Reshaping a nanobody interface against an OmpA family protein

The starting design is a nanobody (VHH) that lies across a largely helical face of its target, an OmpA family protein from Reichenbachiella. All structures and binding effects described here are computed rather than measured. Residues are numbered sequentially along each chain, not by an antibody scheme.

The target sequence, possibly a single domain, is: MVTRFFYMLILLILPFQGIAQTEHIRKSIYFPGGQYYITPYQLETLREFLDSIPDLHHYSITIHSHTDNIGGVSYNQWLSQMRSTTTINELLNNNGILLEAIEQKDFGQFNPVYDNSTPQGRQMNRRVDIVFWPISL

The starting nanobody is: QLQLQESGPGLVKPSETLSLTCTVSGGSVDLRIYSLGWIRQPPGKGLEWIGHIGLGERTNYEPSLENRVTISVDTSKNQFSLKLSSVTAADTAVYYCARADALTGRIHRGQGTLVTVSS

Predicted structure:
Amino acid sequence: MVTRFFYMLILLILPFQGIAQTEHIRKSIYFPGGQYYITPYQLETLREFLDSIPDLHHYSITIHSHTDNIGGVSYNQWLSQMRSTTTINELLNNNGILLEAIEQKDFGQFNPVYDNSTPQGRQMNRRVDIVFWPISL
Amino acid sequence: QLQLQESGPGLVKPSETLSLTCTVSGGSVDLRIYSLGWIRQPPGKGLEWIGHIGLGERTNYEPSLENRVTISVDTSKNQFSLKLSSVTAADTAVYYCARADALTGRIHRGQGTLVTVSS
Repeated sequence: MVTRFFYMLILLILPFQGIAQTEHIRKSIYFPGGQYYITPYQLETLREFLDSIPDLHHYSITIHSHTDNIGGVSYNQWLSQMRSTTTINELLNNNGILLEAIEQKDFGQFNPVYDNSTPQGRQMNRRVDIVFWPISL
Repeated sequence: QLQLQESGPGLVKPSETLSLTCTVSGGSVDLRIYSLGWIRQPPGKGLEWIGHIGLGERTNYEPSLENRVTISVDTSKNQFSLKLSSVTAADTAVYYCARADALTGRIHRGQGTLVTVSS
């Protein structure tokens, strides 16, 4: 009698938790060639975006940084880290986000998101992707 | 003004650990702002990125070197270091330290120091 009651309660909880873990929010920041500062327009847009997320401290964050394929591999590795660093510093600035909640990967020119053979694709690869993952309760 | 100076032994025996220190003067090693790293140039070859250390002391290393390399920072001495273990003749190169300012884009490199791996 008691055992079956316990199993029914567990089953009612599990589907709810699974649904909450599948939602995420994305934001991307784009950079001119060789640049890693965030333009004033994108800073304003990023701050408005962050303000729109209720309970931001309830998210874990992944940051992936990229360059296009122009320039040396060594330089582009550093360039991608500089892009992620400027982005992370903005996230930490007055938003209640802890550095420990951020997972960072700097790809340089490797694992491109867009086609590096075209100018449009190269522009789109000069980017940082920010993904906000709801923390399960 | 800002200066980066590499120091360490110029001759290292095979299988031993290459250890270099970069001393920063006229600036800081604050990882909230700066990325600190090492590059090298083997004889007759181009520049090779070794790795860097940045925000939160998070490191990123050249994949082929990852198992042999350690970069660390000593903020009390305004220094950062490179350790490369189990060296071979292929590790003979001029080694440069560098500091990158993530906010302004400026990268400053030291003069470089030759390290020879030889019996």

The target's W78 lies at the centre of the site, surrounded by the binder's framework residue W49, H52 of CDR2, and A98, A100 and I107 of CDR3. To one side, the binder's L55 and R58 meet the target's L99. Hydrogen bonds run from binder S35 and H52 to target Q81, and from the binder's backbone to target Y36, S74 and N89. Each step makes one or more swaps in the current lead, the best design so far.

The first step is A102Q, at a CDR3 alanine that rests on the target's T85. Against the starting design, the swap likely loses on binding and is dropped. The variant has no reliable pose, but a plausible inference is that glutamine is too long for a position so close to the helix.

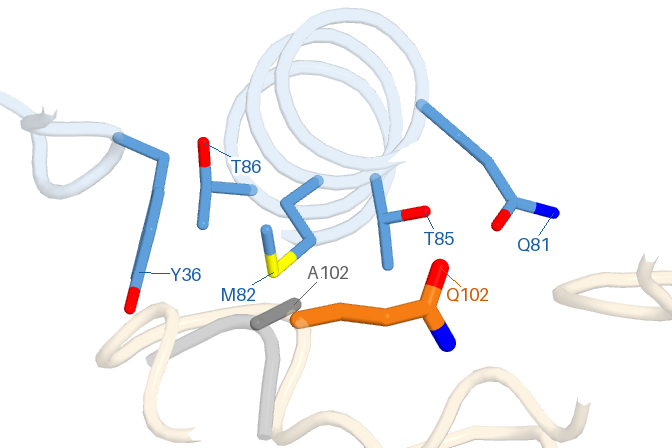
A102Q is overlaid on the earlier pose, with the old side chain in gray, the new one in orange, and target residues Y36, Q81, M82, T85 and T86 in blue. Each close-up shows one of several predicted models, with close polar atoms joined by dashes; the discussion ignores those that don't recur across predictions.

R32W/R58L/G105V alters all three CDRs. The backbones of R32 and G105 hydrogen-bond to target N89 and Y36, respectively, while R58 lies against target L99 and bonds to the backbone of L99 and I102. With these swaps, predicted affinity falls sharply. No dependable pose emerges. Leucine cannot reproduce arginine's side-chain hydrogen bonds, but the loss cannot be assigned to any one swap.

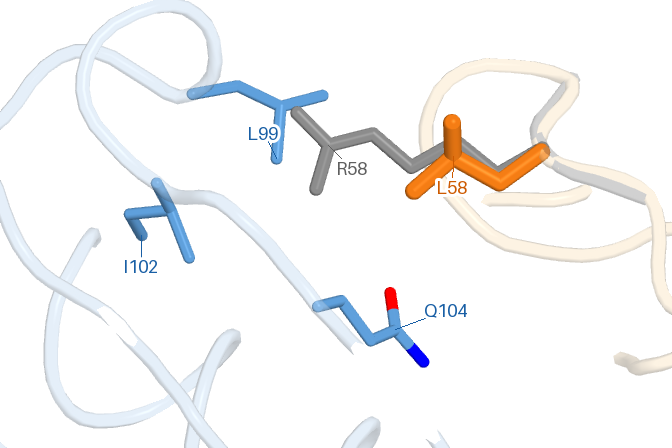
R58L is overlaid on the earlier pose beside target L99, I102 and Q104.

I33H replaces a CDR1 isoleucine that has no consistent contact with the target. In this model, it appears to leave the binder much worse at binding. The variant's placement is uncertain, and contacts do not explain the result. The isoleucine may support the shape of its own loop.

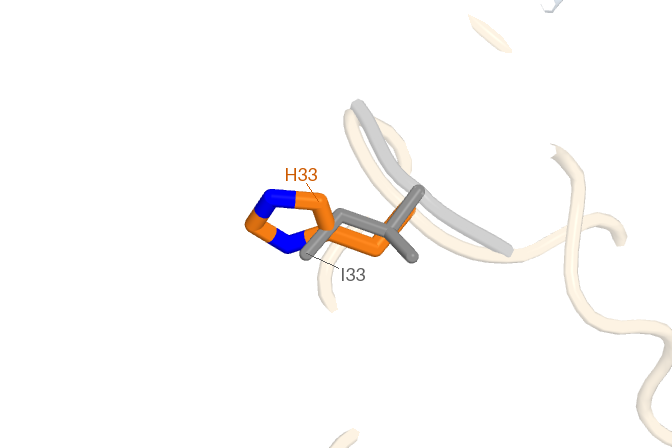
I33H is overlaid on the earlier pose, with no target residue near enough to draw.

A100G removes a CDR3 methyl group that touches target W78 and M82. Against the current lead, it is predicted to lose on binding. Its new contacts are unresolved, though glycine presumably gives up a little hydrophobic packing and loosens the loop.

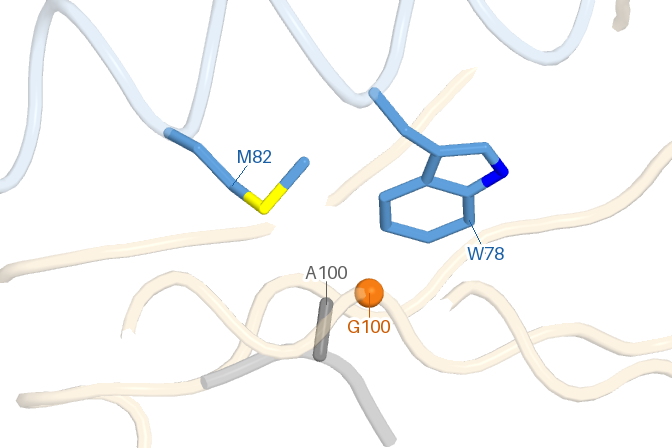
A100G is shown with target W78 and M82.

G54S adds a side chain in CDR2, where the glycine only grazes target Q81. Affinity is expected to decrease. There is no trustworthy pose to inspect, but the position may need glycine's small size or its backbone freedom.

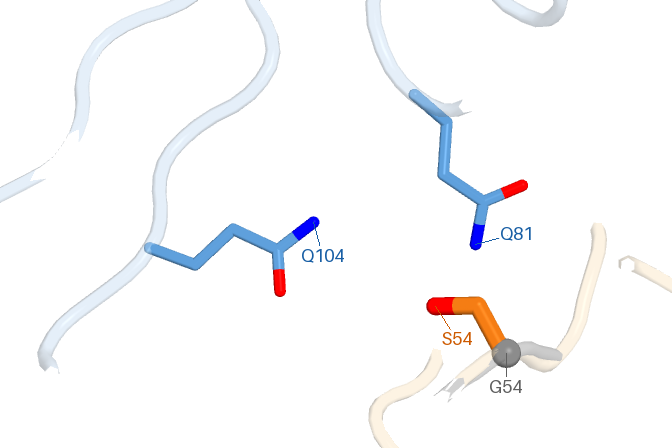
G54S is overlaid on the earlier pose near target Q81 and Q104.

The neighbouring swap, L55Y, changes a leucine that nestles against target I88 and L99. The modelled binder appears far worse at binding and settles into no clear position. This aliphatic patch probably accommodates leucine more readily than a long, rigid ring ending in a hydroxyl.

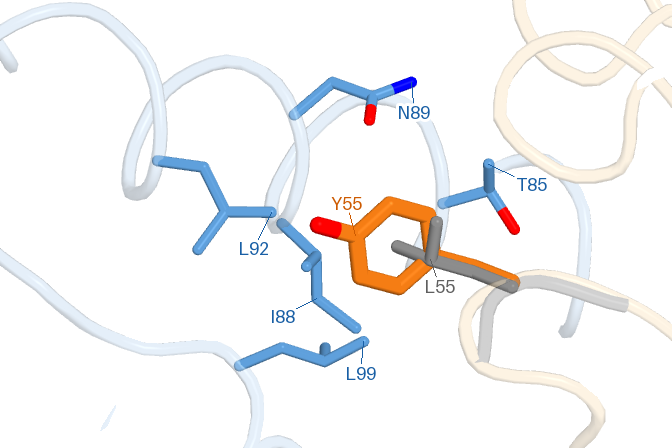
L55Y is overlaid on the earlier pose among target T85, I88, N89, L92 and L99.

I107V shortens a CDR3 side chain that leans on target Y75 and W78. Compared with the current lead, it is expected to lose on binding. Although the pose is uncertain, the missing carbon may leave the two aromatic rings less well covered.

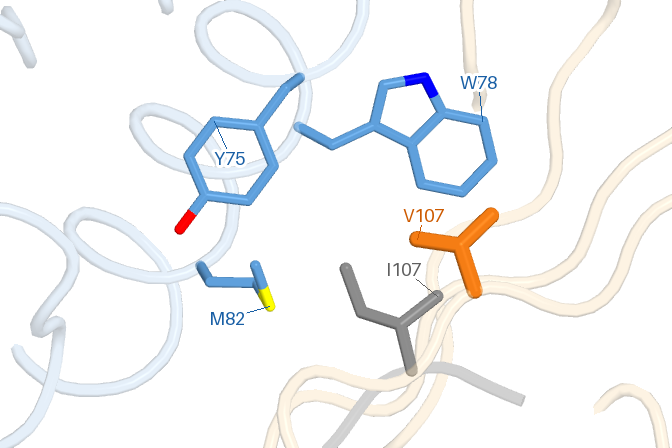
I107V is shown with target Y75, W78 and M82.

G37E/A98W/D101L acts near the centre of the site. G37 of CDR1 brushes target W78, A98 sits against that ring, and D101 of CDR3 lightly touches target Y36 and M82. Computed affinity drops steeply, and the variant cannot be placed reliably. Added bulk or charge around W78 could be responsible, but the swaps are not tested separately.

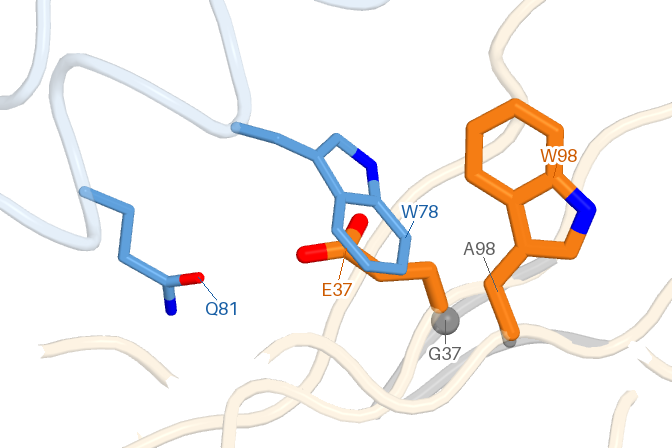
A98W and G37E are overlaid on the earlier pose beside target W78 and Q81.

A98V changes only the alanine at 98, again next to target W78. In this model, the swap appears to make binding worse. No firm pose shows why, although a branched, wholly nonpolar side chain may fit poorly with the surrounding residues as they stand.

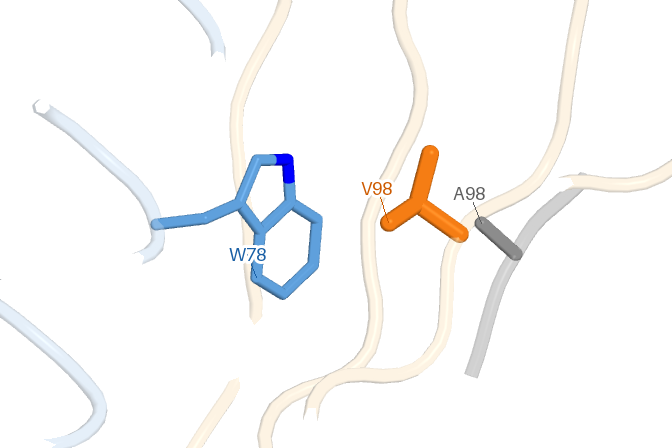
A98V is shown with target W78.

R58S returns to the CDR2 arginine that lies against target L99 and bonds to the backbone of L99 and I102. The swap is predicted to lose on binding, so the starting design remains the current lead. The new pose is unclear, but serine is probably too short to reach those backbone groups.

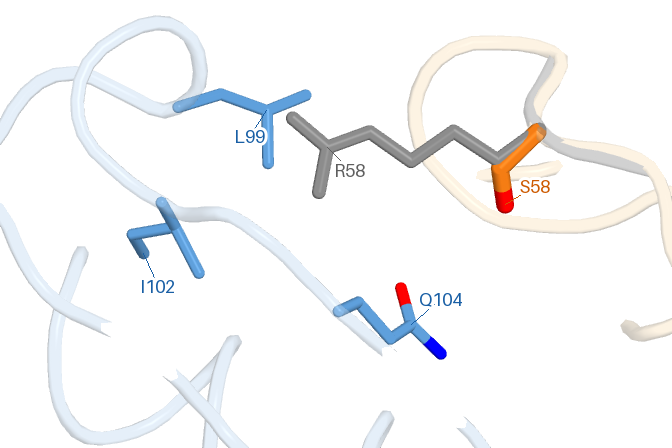
R58S is overlaid on the earlier pose beside target L99, I102 and Q104.

L36T/A98T/R106G replaces the alanine beside target W78 along with two marginal contacts: L36 of CDR1 skims the same ring, and R106 of CDR3 skims target Y36. Predicted affinity increases greatly, and all three swaps are carried forward as the current lead.

The pose shifts. Neither threonine touches the target consistently, but the backbone of G106 now hydrogen-bonds to target Y36. Binder R32 gains packing against target L92, and binder S35 exchanges its bond to target Q81 for one to W78 while also meeting M82. Binder W49 gives up its backbone bond to target S74 and its packing against Q77. Glycine may let CDR3 approach Y36, and the threonines may alter how the nanobody seats itself, but the gain belongs to the combination. In particular, it does not show that threonine alone helps where valine does not.

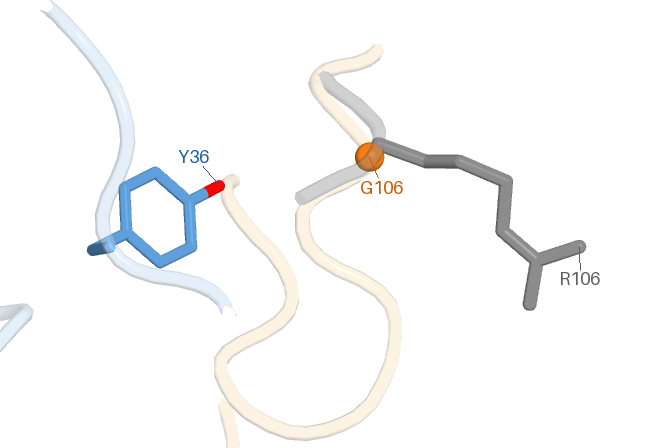
R106G is shown beside target Y36, with the previous binder overlaid on the new pose.

I33L revisits the CDR1 isoleucine, which now just reaches target T85 and N89. In this model, the swap appears to leave the binder far worse at binding. No clear pose results, and such faint contacts hardly explain the loss. Since histidine also fares badly here, the loop may depend on isoleucine's branching close to the backbone.

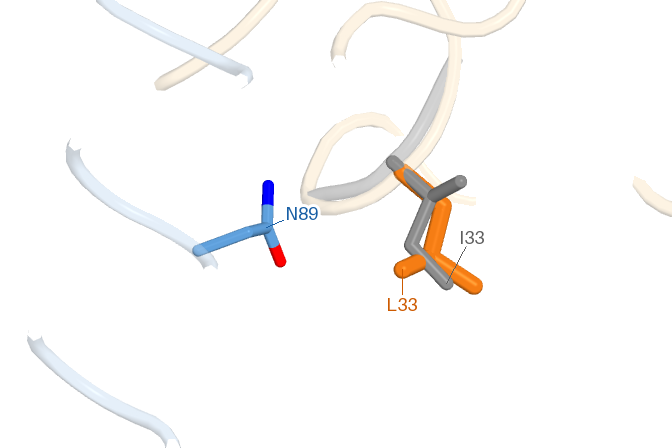
I33L is overlaid on the earlier pose near target N89.

S35D changes the CDR1 serine that hydrogen-bonds to target W78 and rests against M82. Against the current lead, it is predicted to lose heavily on binding. The nanobody adopts a different pose, in which the aspartate merely grazes target Q77. A negative charge is probably costly to bury beside tryptophan and methionine, where a small neutral hydroxyl fits.

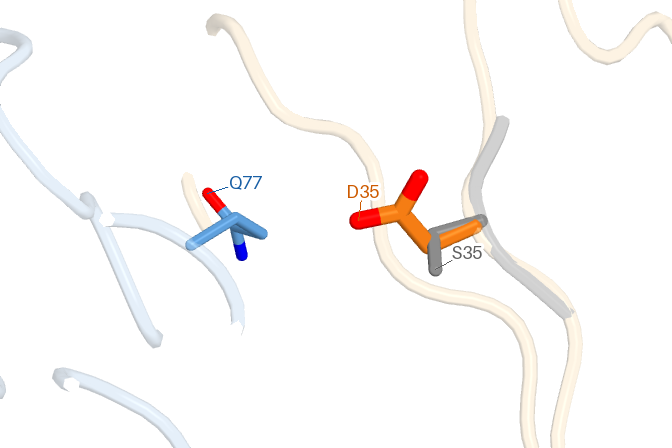
S35D is shown near target Q77, with the previous binder overlaid on the new pose.

L103Y replaces a CDR3 leucine lying against target N89. Affinity is expected to fall sharply. The variant's position is unresolved, so the cause is uncertain, but the larger ring may not fit between the loop and the helix.

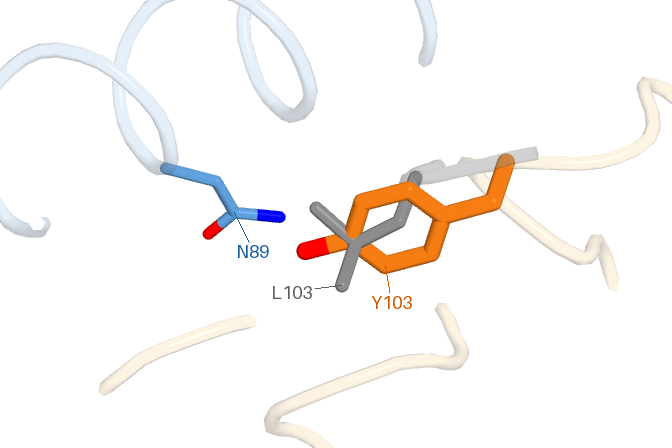
L103Y is shown with target N89.

H52F changes a CDR2 histidine that both touches target W78 and hydrogen-bonds to it. The modelled binder appears better at binding, and the swap joins the current lead. Phenylalanine keeps the packing against W78 without the hydrogen bond, and binder W49 gains contact with target Y75. A larger, nonpolar ring seems to suit this aromatic patch well enough to outweigh the lost bond.

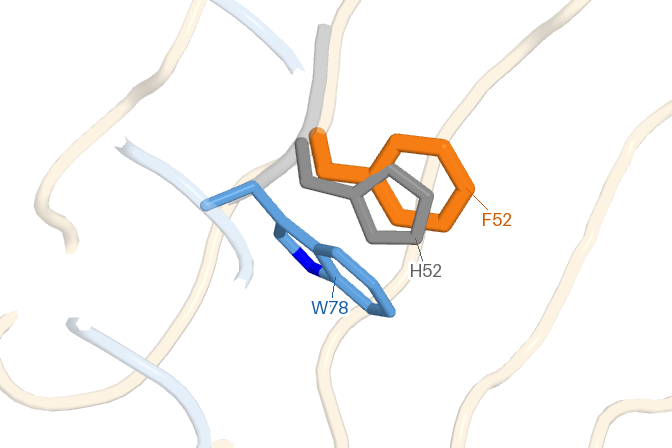
H52F is shown with target W78.

G56R puts a long side chain on a CDR2 glycine that has no regular contact with the target. Against the current lead, it is predicted to win on binding and is kept. The arginine lies along target L99 and Q104, hydrogen-bonding to Q104 and to the backbone of L99 and I102. Its reach and multiple hydrogen-bond donors probably suit the exposed carbonyls at this edge, the same stretch of backbone that binder R58 engages in the starting design.

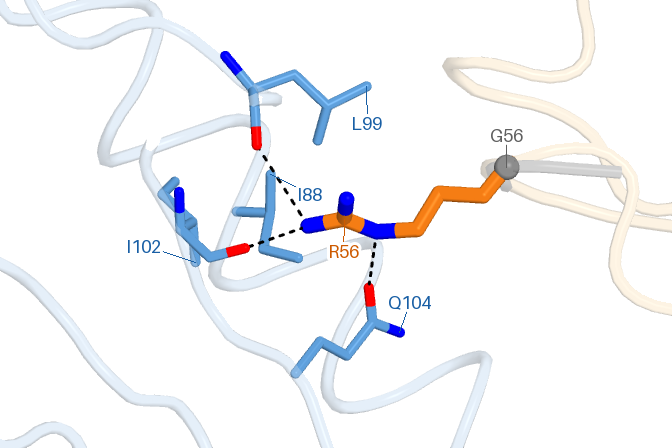
G56R is shown with target I88, L99, I102 and Q104.

Y61V replaces a CDR2 tyrosine that only brushes target S74. Computed affinity stays about the same, and the current lead is unchanged. Valine makes the same faint contact, suggesting that the ring contributes little to this interface.

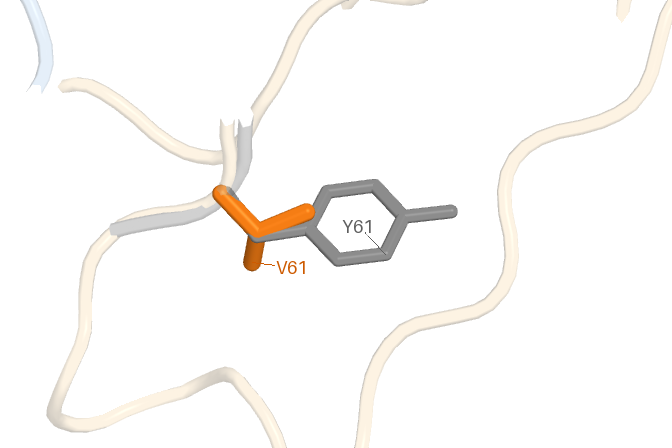
Y61V is shown with no target residue near enough to draw.

The best design overall carries L36T/H52F/G56R/A98T/R106G. It is predicted to bind far better than the starting nanobody, and its interface is modelled with confidence.

Its sequence is: QLQLQESGPGLVKPSETLSLTCTVSGGSVDLRIYSTGWIRQPPGKGLEWIGFIGLRERTNYEPSLENRVTISVDTSKNQFSLKLSSVTAADTAVYYCTRADALTGGIHRGQGTLVTVSS

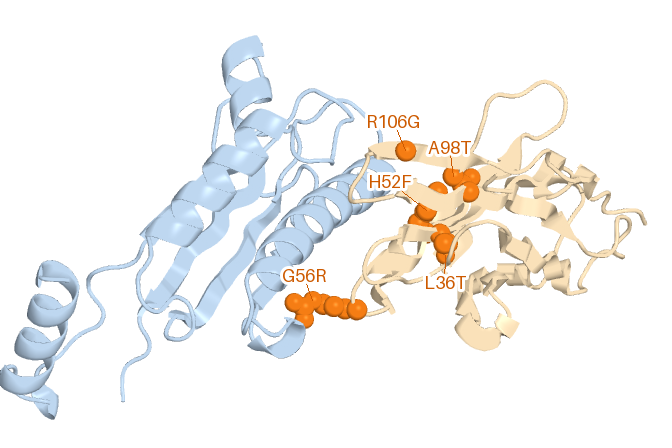
The final complex is shown with the target in pale blue, the binder in pale orange, and the side chains that differ from the start as orange spheres.

The predictions favor a binder that surrounds target W78 with closely fitted, uncharged side chains: aromatic rings at binder positions 49 and 52, alanine at 100, and a small hydroxyl at 35. Phenylalanine does better than histidine at 52, and isoleucine better than valine at 107. At one edge, they favor leucine at 55 against target I88 and L99, with an arginine reaching the target backbone at L99 and I102, a role that R56 fills in the final design. Glycines at 105 and 106 offer their backbone to target Y36, while binder R32, N60, A102 and L103 extend the contact along the helix from target Q77 to L92.

The same predictions argue against a negative charge at binder position 35, tyrosine at 55 or 103, added bulk at 54 or 102, and trimming the side chains at 100 or 107. Binder I33 is best retained despite its scant contact, whereas position 61 tolerates valine. The threonines at 36 and 98 and the glycine at 106 are supported only as a set.